Interviewer: The target is a rhodanese domain-containing protein from Undibacterium: MEHMNQTEQTEQTKQIVSVAEFMRELSSANPPAVIDVRRRPAFEADSLQVVGAVWLDPEQVTNWAPALTQQQNVVVYCIKGHEVGINCASALNEAGIAARYLEGGLEAYKQAGGMLARRAG

The starting nanobody, numbered sequentially along its chain, is: QVQLVESGGGVVQTGDSLMLSCTVSGHISSNHMAGWFRQTPRKQREFVAAILPTIGLIIYGNSVKGRFTVSRDNAKNMVYLRMNSLKPEDTAVYFCAVIRFNGGQIPRPRDVDYWGQGTQVTVSS

Designer: All structures and binding outcomes here are predictions, with no affinity measurements behind them.

Interviewer: What happens when the binder's CDR3 takes p.Asn102Gly and p.Gly103Ala?

Designer: Predicted affinity falls. Originally, Asn102 hydrogen-bonds to target Arg40, and Gly103 pairs backbone to backbone with target Asp57. The mutant has no reliable pose, and either mutation could be responsible.

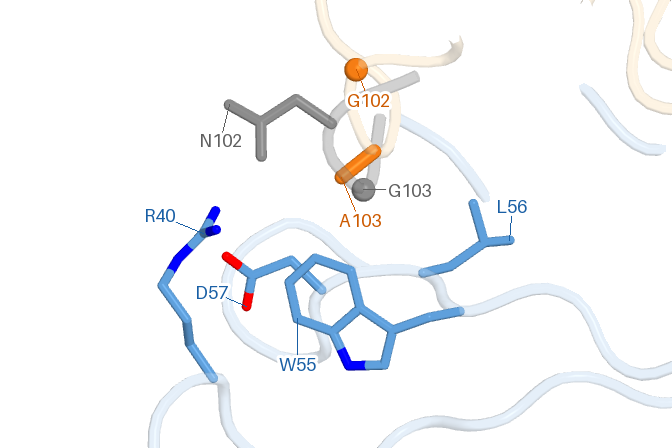
Binder p.Asn102Gly and p.Gly103Ala with target Arg40, Trp55, Leu56 and Asp57, showing old side chains in gray, new ones in orange and target residues in blue. Dashes in these pictures mark polar contacts in a single prediction; the text follows the consensus of the predictions, so the two can differ.

Interviewer: And p.Leu57Gln, in CDR2?

Designer: That is expected to hurt badly. Binder Leu57 rests against target Ala67 and Leu68, while the mutant cannot be placed confidently. A polar amide probably suits this greasy patch poorly.

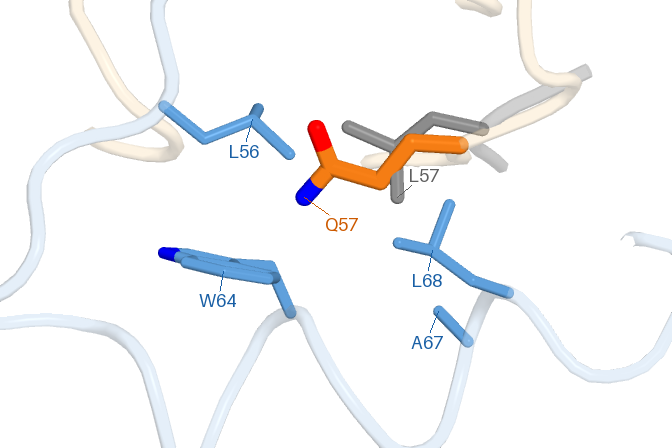
Binder p.Leu57Gln with target Leu56, Trp64, Ala67 and Leu68.

Interviewer: What about p.Ile55Val, in the same loop?

Designer: Predicted affinity decreases. Binder Ile55 packs against target Val54 and Leu68, with a backbone hydrogen bond to Gln71. Valine, one carbon smaller, may fill that space less well, though its pose is uncertain.

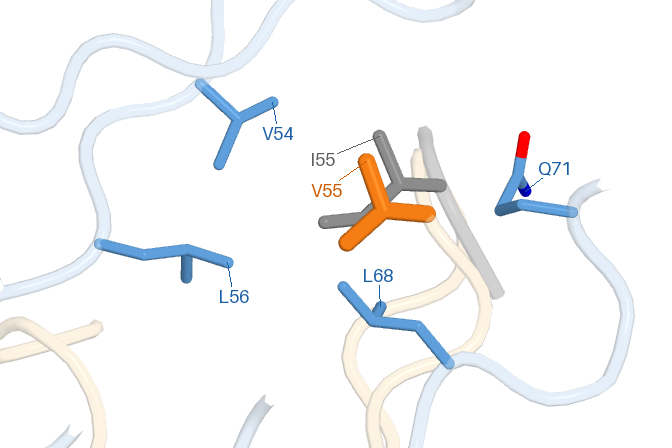
Binder p.Ile55Val with target Val54, Leu56, Leu68 and Gln71.

Interviewer: How does p.Thr54Trp fare with p.Asn102Pro?

Designer: The pair is expected to reduce affinity. Binder Thr54 only grazes target Val54, and tryptophan adds considerable bulk there. Proline removes the amide that bonds to target Arg40 and restricts the backbone. No dependable pose emerges, and the two effects cannot be separated.

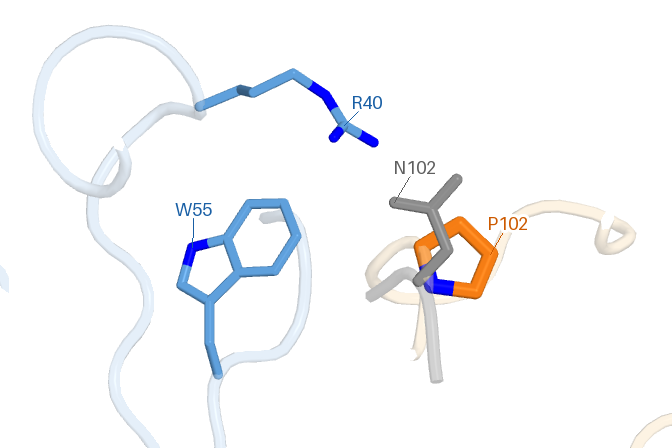
Binder p.Asn102Pro with target Arg40 and Trp55.

Interviewer: And p.Asn102Asp?

Designer: Predicted affinity rises. The hydrogen bond to target Arg40 becomes a salt bridge. Aspartate keeps roughly asparagine's shape while adding a complementary charge, which likely explains the gain. This replaces the starting nanobody as the best design so far.

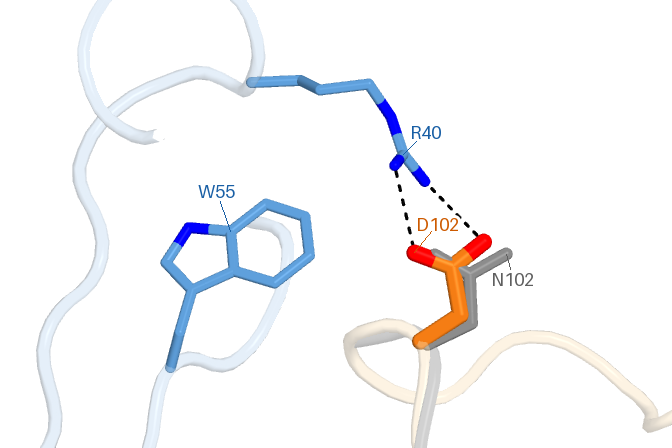
Binder p.Asn102Asp with target Arg40 and Trp55.

Interviewer: On that background, what do p.Ile55Val and p.Leu57Phe do?

Designer: They are expected to hurt. Binder Val55 keeps target Leu68 and the Gln71 bond but loses Val54 and Leu56. Phe57 meets target Trp64, Ala67 and Leu68, as leucine does in this background, and binder Leu52 picks up Val54. The thinner packing fits valine's earlier result, but phenylalanine's own effect is unknown.

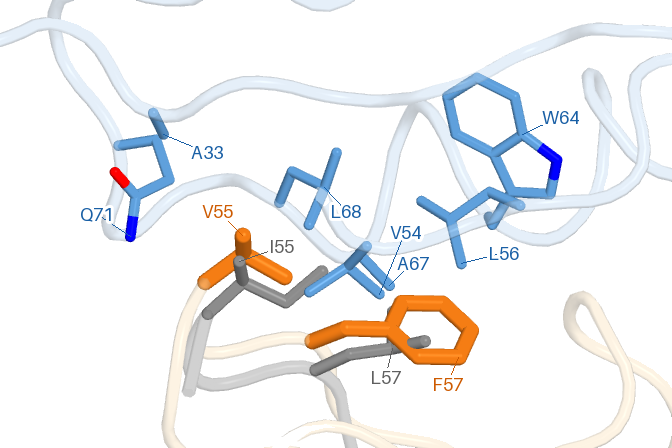
Binder p.Ile55Val and p.Leu57Phe with target Ala33, Val54, Leu56, Trp64, Ala67, Leu68 and Gln71.

Interviewer: What about p.Gln105Phe, in CDR3?

Designer: Predicted affinity falls. Binder Gln105 lies against target Gln60, whereas phenylalanine merely brushes Gln60 and Arg40. Binder Ile58 gains a backbone bond to target Ala67, but the Asp102 salt bridge disappears, perhaps because the ring disturbs the loop.

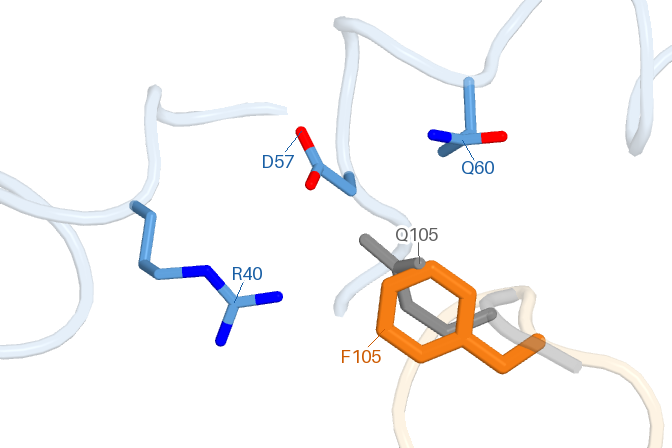
Binder p.Gln105Phe with target Arg40, Asp57 and Gln60.

Interviewer: And p.Ile55Thr together with p.Asp102Asn?

Designer: Predicted affinity decreases sharply, and no trustworthy pose remains. Threonine puts a hydroxyl where isoleucine packs against target Val54, Leu56 and Leu68, while asparagine gives up the charge paired with target Arg40. Both plausibly contribute.

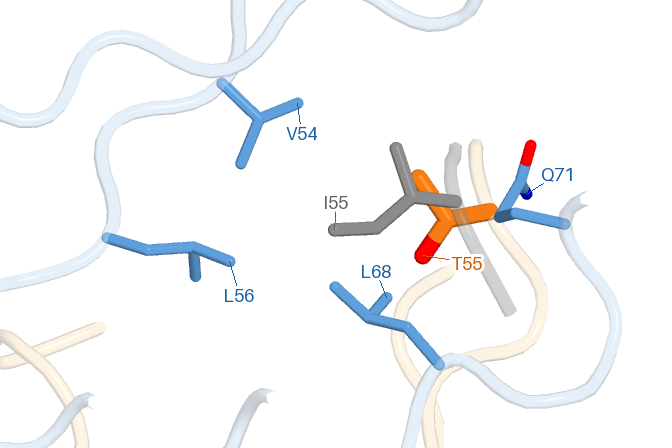
Binder p.Ile55Thr, laid onto the earlier design's pose, with target Val54, Leu56, Leu68 and Gln71.

Interviewer: What does p.Asn31Met do in CDR1?

Designer: Predicted affinity is essentially unchanged. Binder Asn31 has no stable contact, and methionine only skims target Val54, apparently too lightly to matter. The best design so far still carries just p.Asn102Asp.

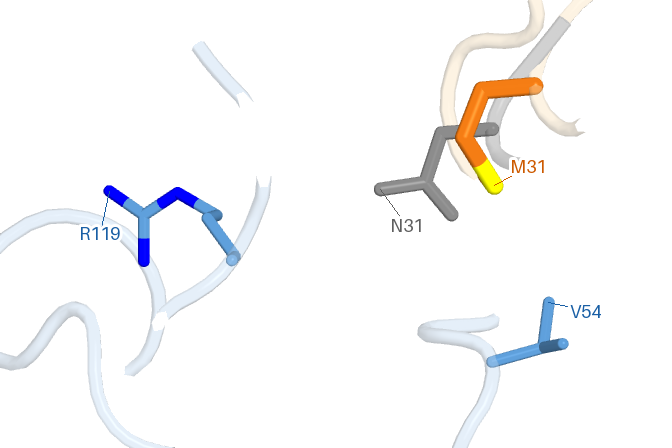
Binder p.Asn31Met with target Val54 and Arg119.

Interviewer: How about p.Asn31Gln with p.Leu57Met?

Designer: Together they are expected to enhance affinity. Binder Gln31, longer than asparagine, lies against target Trp55 and hydrogen-bonds to its backbone. Flexible, hydrophobic Met57 retains leucine's partners, target Trp64, Ala67 and Leu68.

Elsewhere, binder Ile55 gains target Ala33 and Ile35, and binder Ile58 forms the backbone bond to Ala67. Binder Gly103 loses its bond to target Asp57, and binder Gln105 leaves Gln60. Neither mutation can take sole credit, and both join the best design so far.

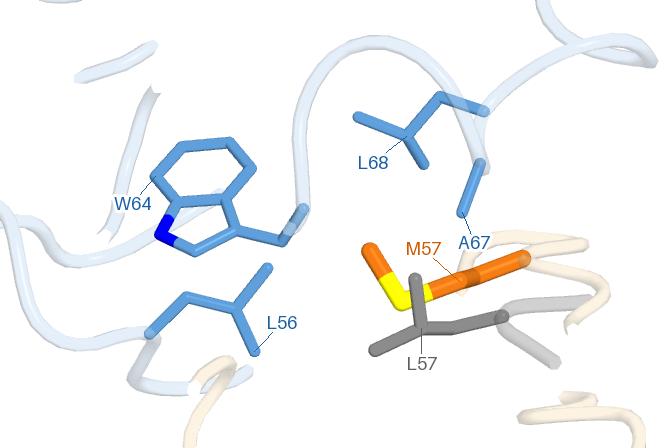
Binder p.Leu57Met with target Leu56, Trp64, Ala67 and Leu68.

Interviewer: And p.Leu52Asn, in CDR2?

Designer: Predicted affinity increases. Binder Leu52 packs against target Val54, which asparagine scarcely reaches. Binder Met57 trades target Trp64 for Leu56, while binder Ile55 loses Ile35 and binder Phe101 loses Leu56. These contacts do not explain the gain, but the mutant becomes the best design so far.

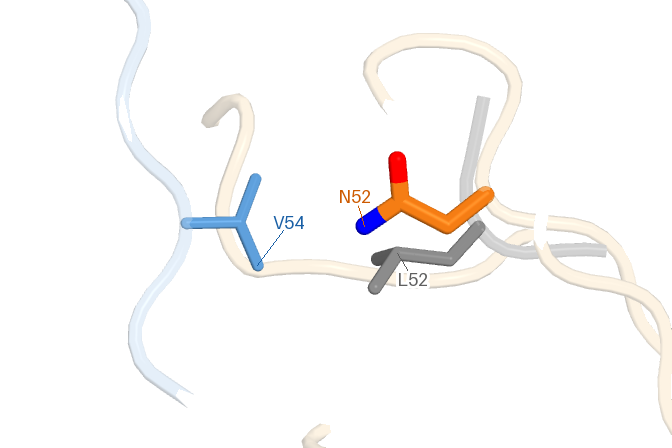
Binder p.Leu52Asn with target Val54.

Interviewer: What follows from p.Gly103Asn?

Designer: Predicted affinity falls steeply. Binder Gly103 by now makes a backbone hydrogen bond to target Asn63. Asparagine instead bonds to the backbone of target Asp57 and leans on Gln60 and Trp64. Binder Met57 and Phe101 regain their lost contacts, but Asp102 loses its salt bridge, and both Asp102 and Gln31 come off target Trp55. A side chain here may force the loop out of position.

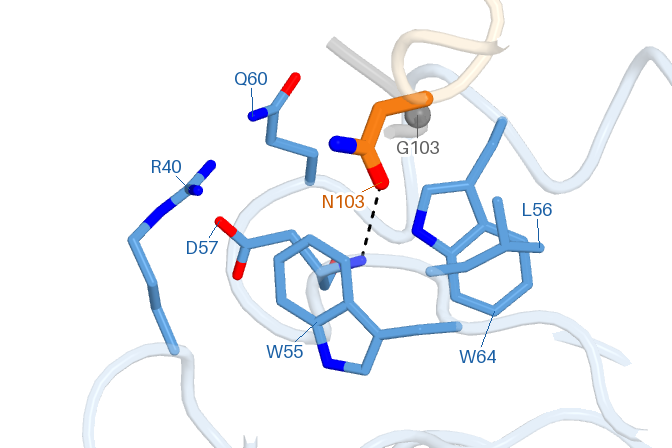
Binder p.Gly103Asn with target Arg40, Trp55, Leu56, Asp57, Gln60 and Trp64.

Interviewer: What does p.Gln105Phe do in the current background?

Designer: It is expected to hurt here too. Binder Gln105 lightly touches target Asn63, and phenylalanine finds no lasting partner. So small a contact change explains little, though leaving a hydrophobic ring exposed may be unfavorable.

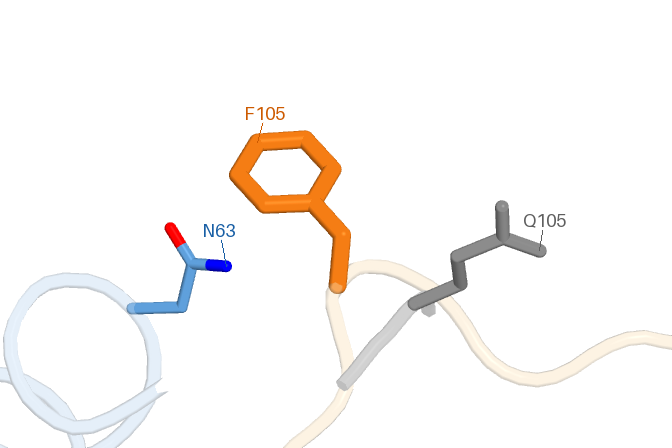
Binder p.Gln105Phe with target Asn63.

Interviewer: And p.Ile55Leu?

Designer: That is expected to reduce affinity greatly. Binder Ile55 sits against target Ala33, Val54 and Leu68. Leucine keeps the latter two, swaps Ala33 for Leu56 and makes a backbone bond to Gln71. Binder Met57 shifts from target Leu56 to Trp64 and binder Phe101 regains Leu56, but binder Ile58 loses its bond to Ala67. Leucine is the same size but branches differently, so shape seems to matter.

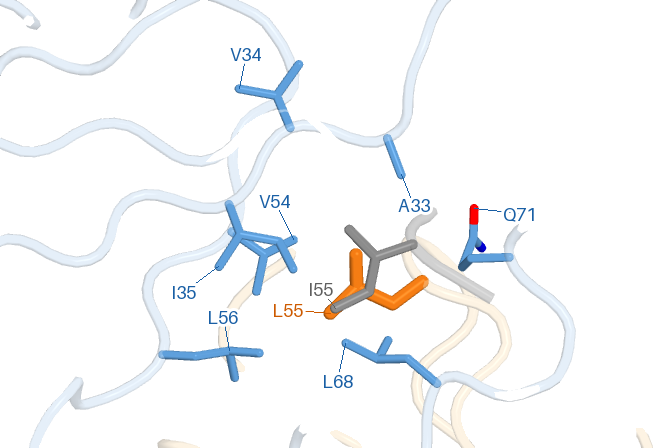
Binder p.Ile55Leu with target Ala33, Val34, Ile35, Val54, Leu56, Leu68 and Gln71.

Interviewer: What if p.Ile55Leu and p.Gln105Phe are combined?

Designer: Predicted affinity again decreases sharply. Binder Leu55 makes the same contacts as before, and the bond between binder Ile58 and target Ala67 is again missing. Binder Phe105 now rests on target Gln60, which does not rescue the mutant.

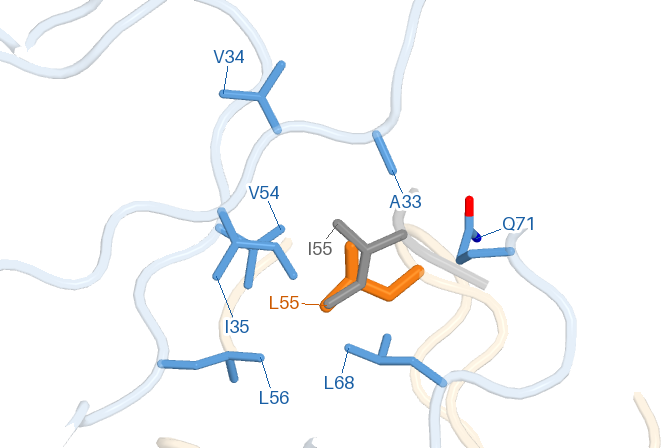
Binder p.Ile55Leu with target Ala33, Val34, Ile35, Val54, Leu56, Leu68 and Gln71.

Interviewer: Which design comes out best overall?

Designer: The one carrying p.Asn31Gln, p.Leu52Asn, p.Leu57Met and p.Asn102Asp. Its predicted affinity is far above the starting nanobody's, and its interface is modelled with confidence.

Its sequence is: QVQLVESGGGVVQTGDSLMLSCTVSGHISSQHMAGWFRQTPRKQREFVAAINPTIGMIIYGNSVKGRFTVSRDNAKNMVYLRMNSLKPEDTAVYFCAVIRFDGGQIPRPRDVDYWGQGTQVTVSS

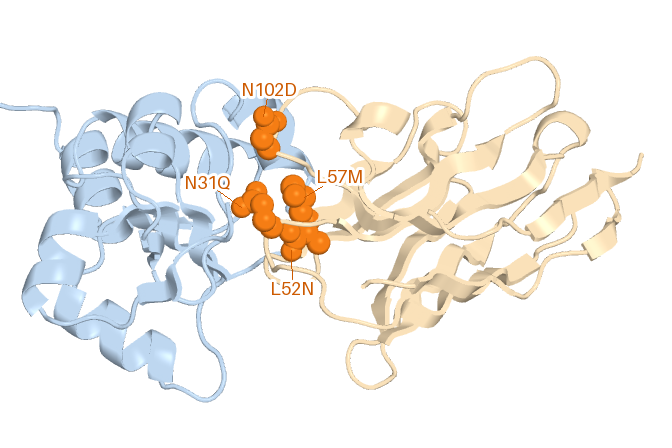
The whole final complex, with the target pale blue, the binder pale orange and side chains that differ from the start as orange spheres.

Interviewer: So what does this target want from a binder?

Designer: The predictions favor a well-fitted hydrophobic CDR2. Binder Ile55 meets target Ala33, Val54 and Leu68, and Met57 covers target Leu56, Ala67 and Leu68. Alongside them, binder Thr54 packs on target Val54 and binder Ile58 pairs with Ala67's backbone. Binder position 52 does better with asparagine than leucine, for unclear reasons.

In CDR3, they favor aspartate at 102, which forms the salt bridge with target Arg40, rests on Trp55 and pairs with Asp57's backbone, despite that residue's like charge. Binder Gly103 and Gly104 offer backbone bonds to target Asn63. In CDR1, Gln31 engages target Trp55, although its benefit is seen only together with Met57.

The predictions argue against replacing binder Ile55, even with valine or leucine, and against glutamine at 57, losing the charge at 102, adding a side chain at 103 or placing phenylalanine at 105.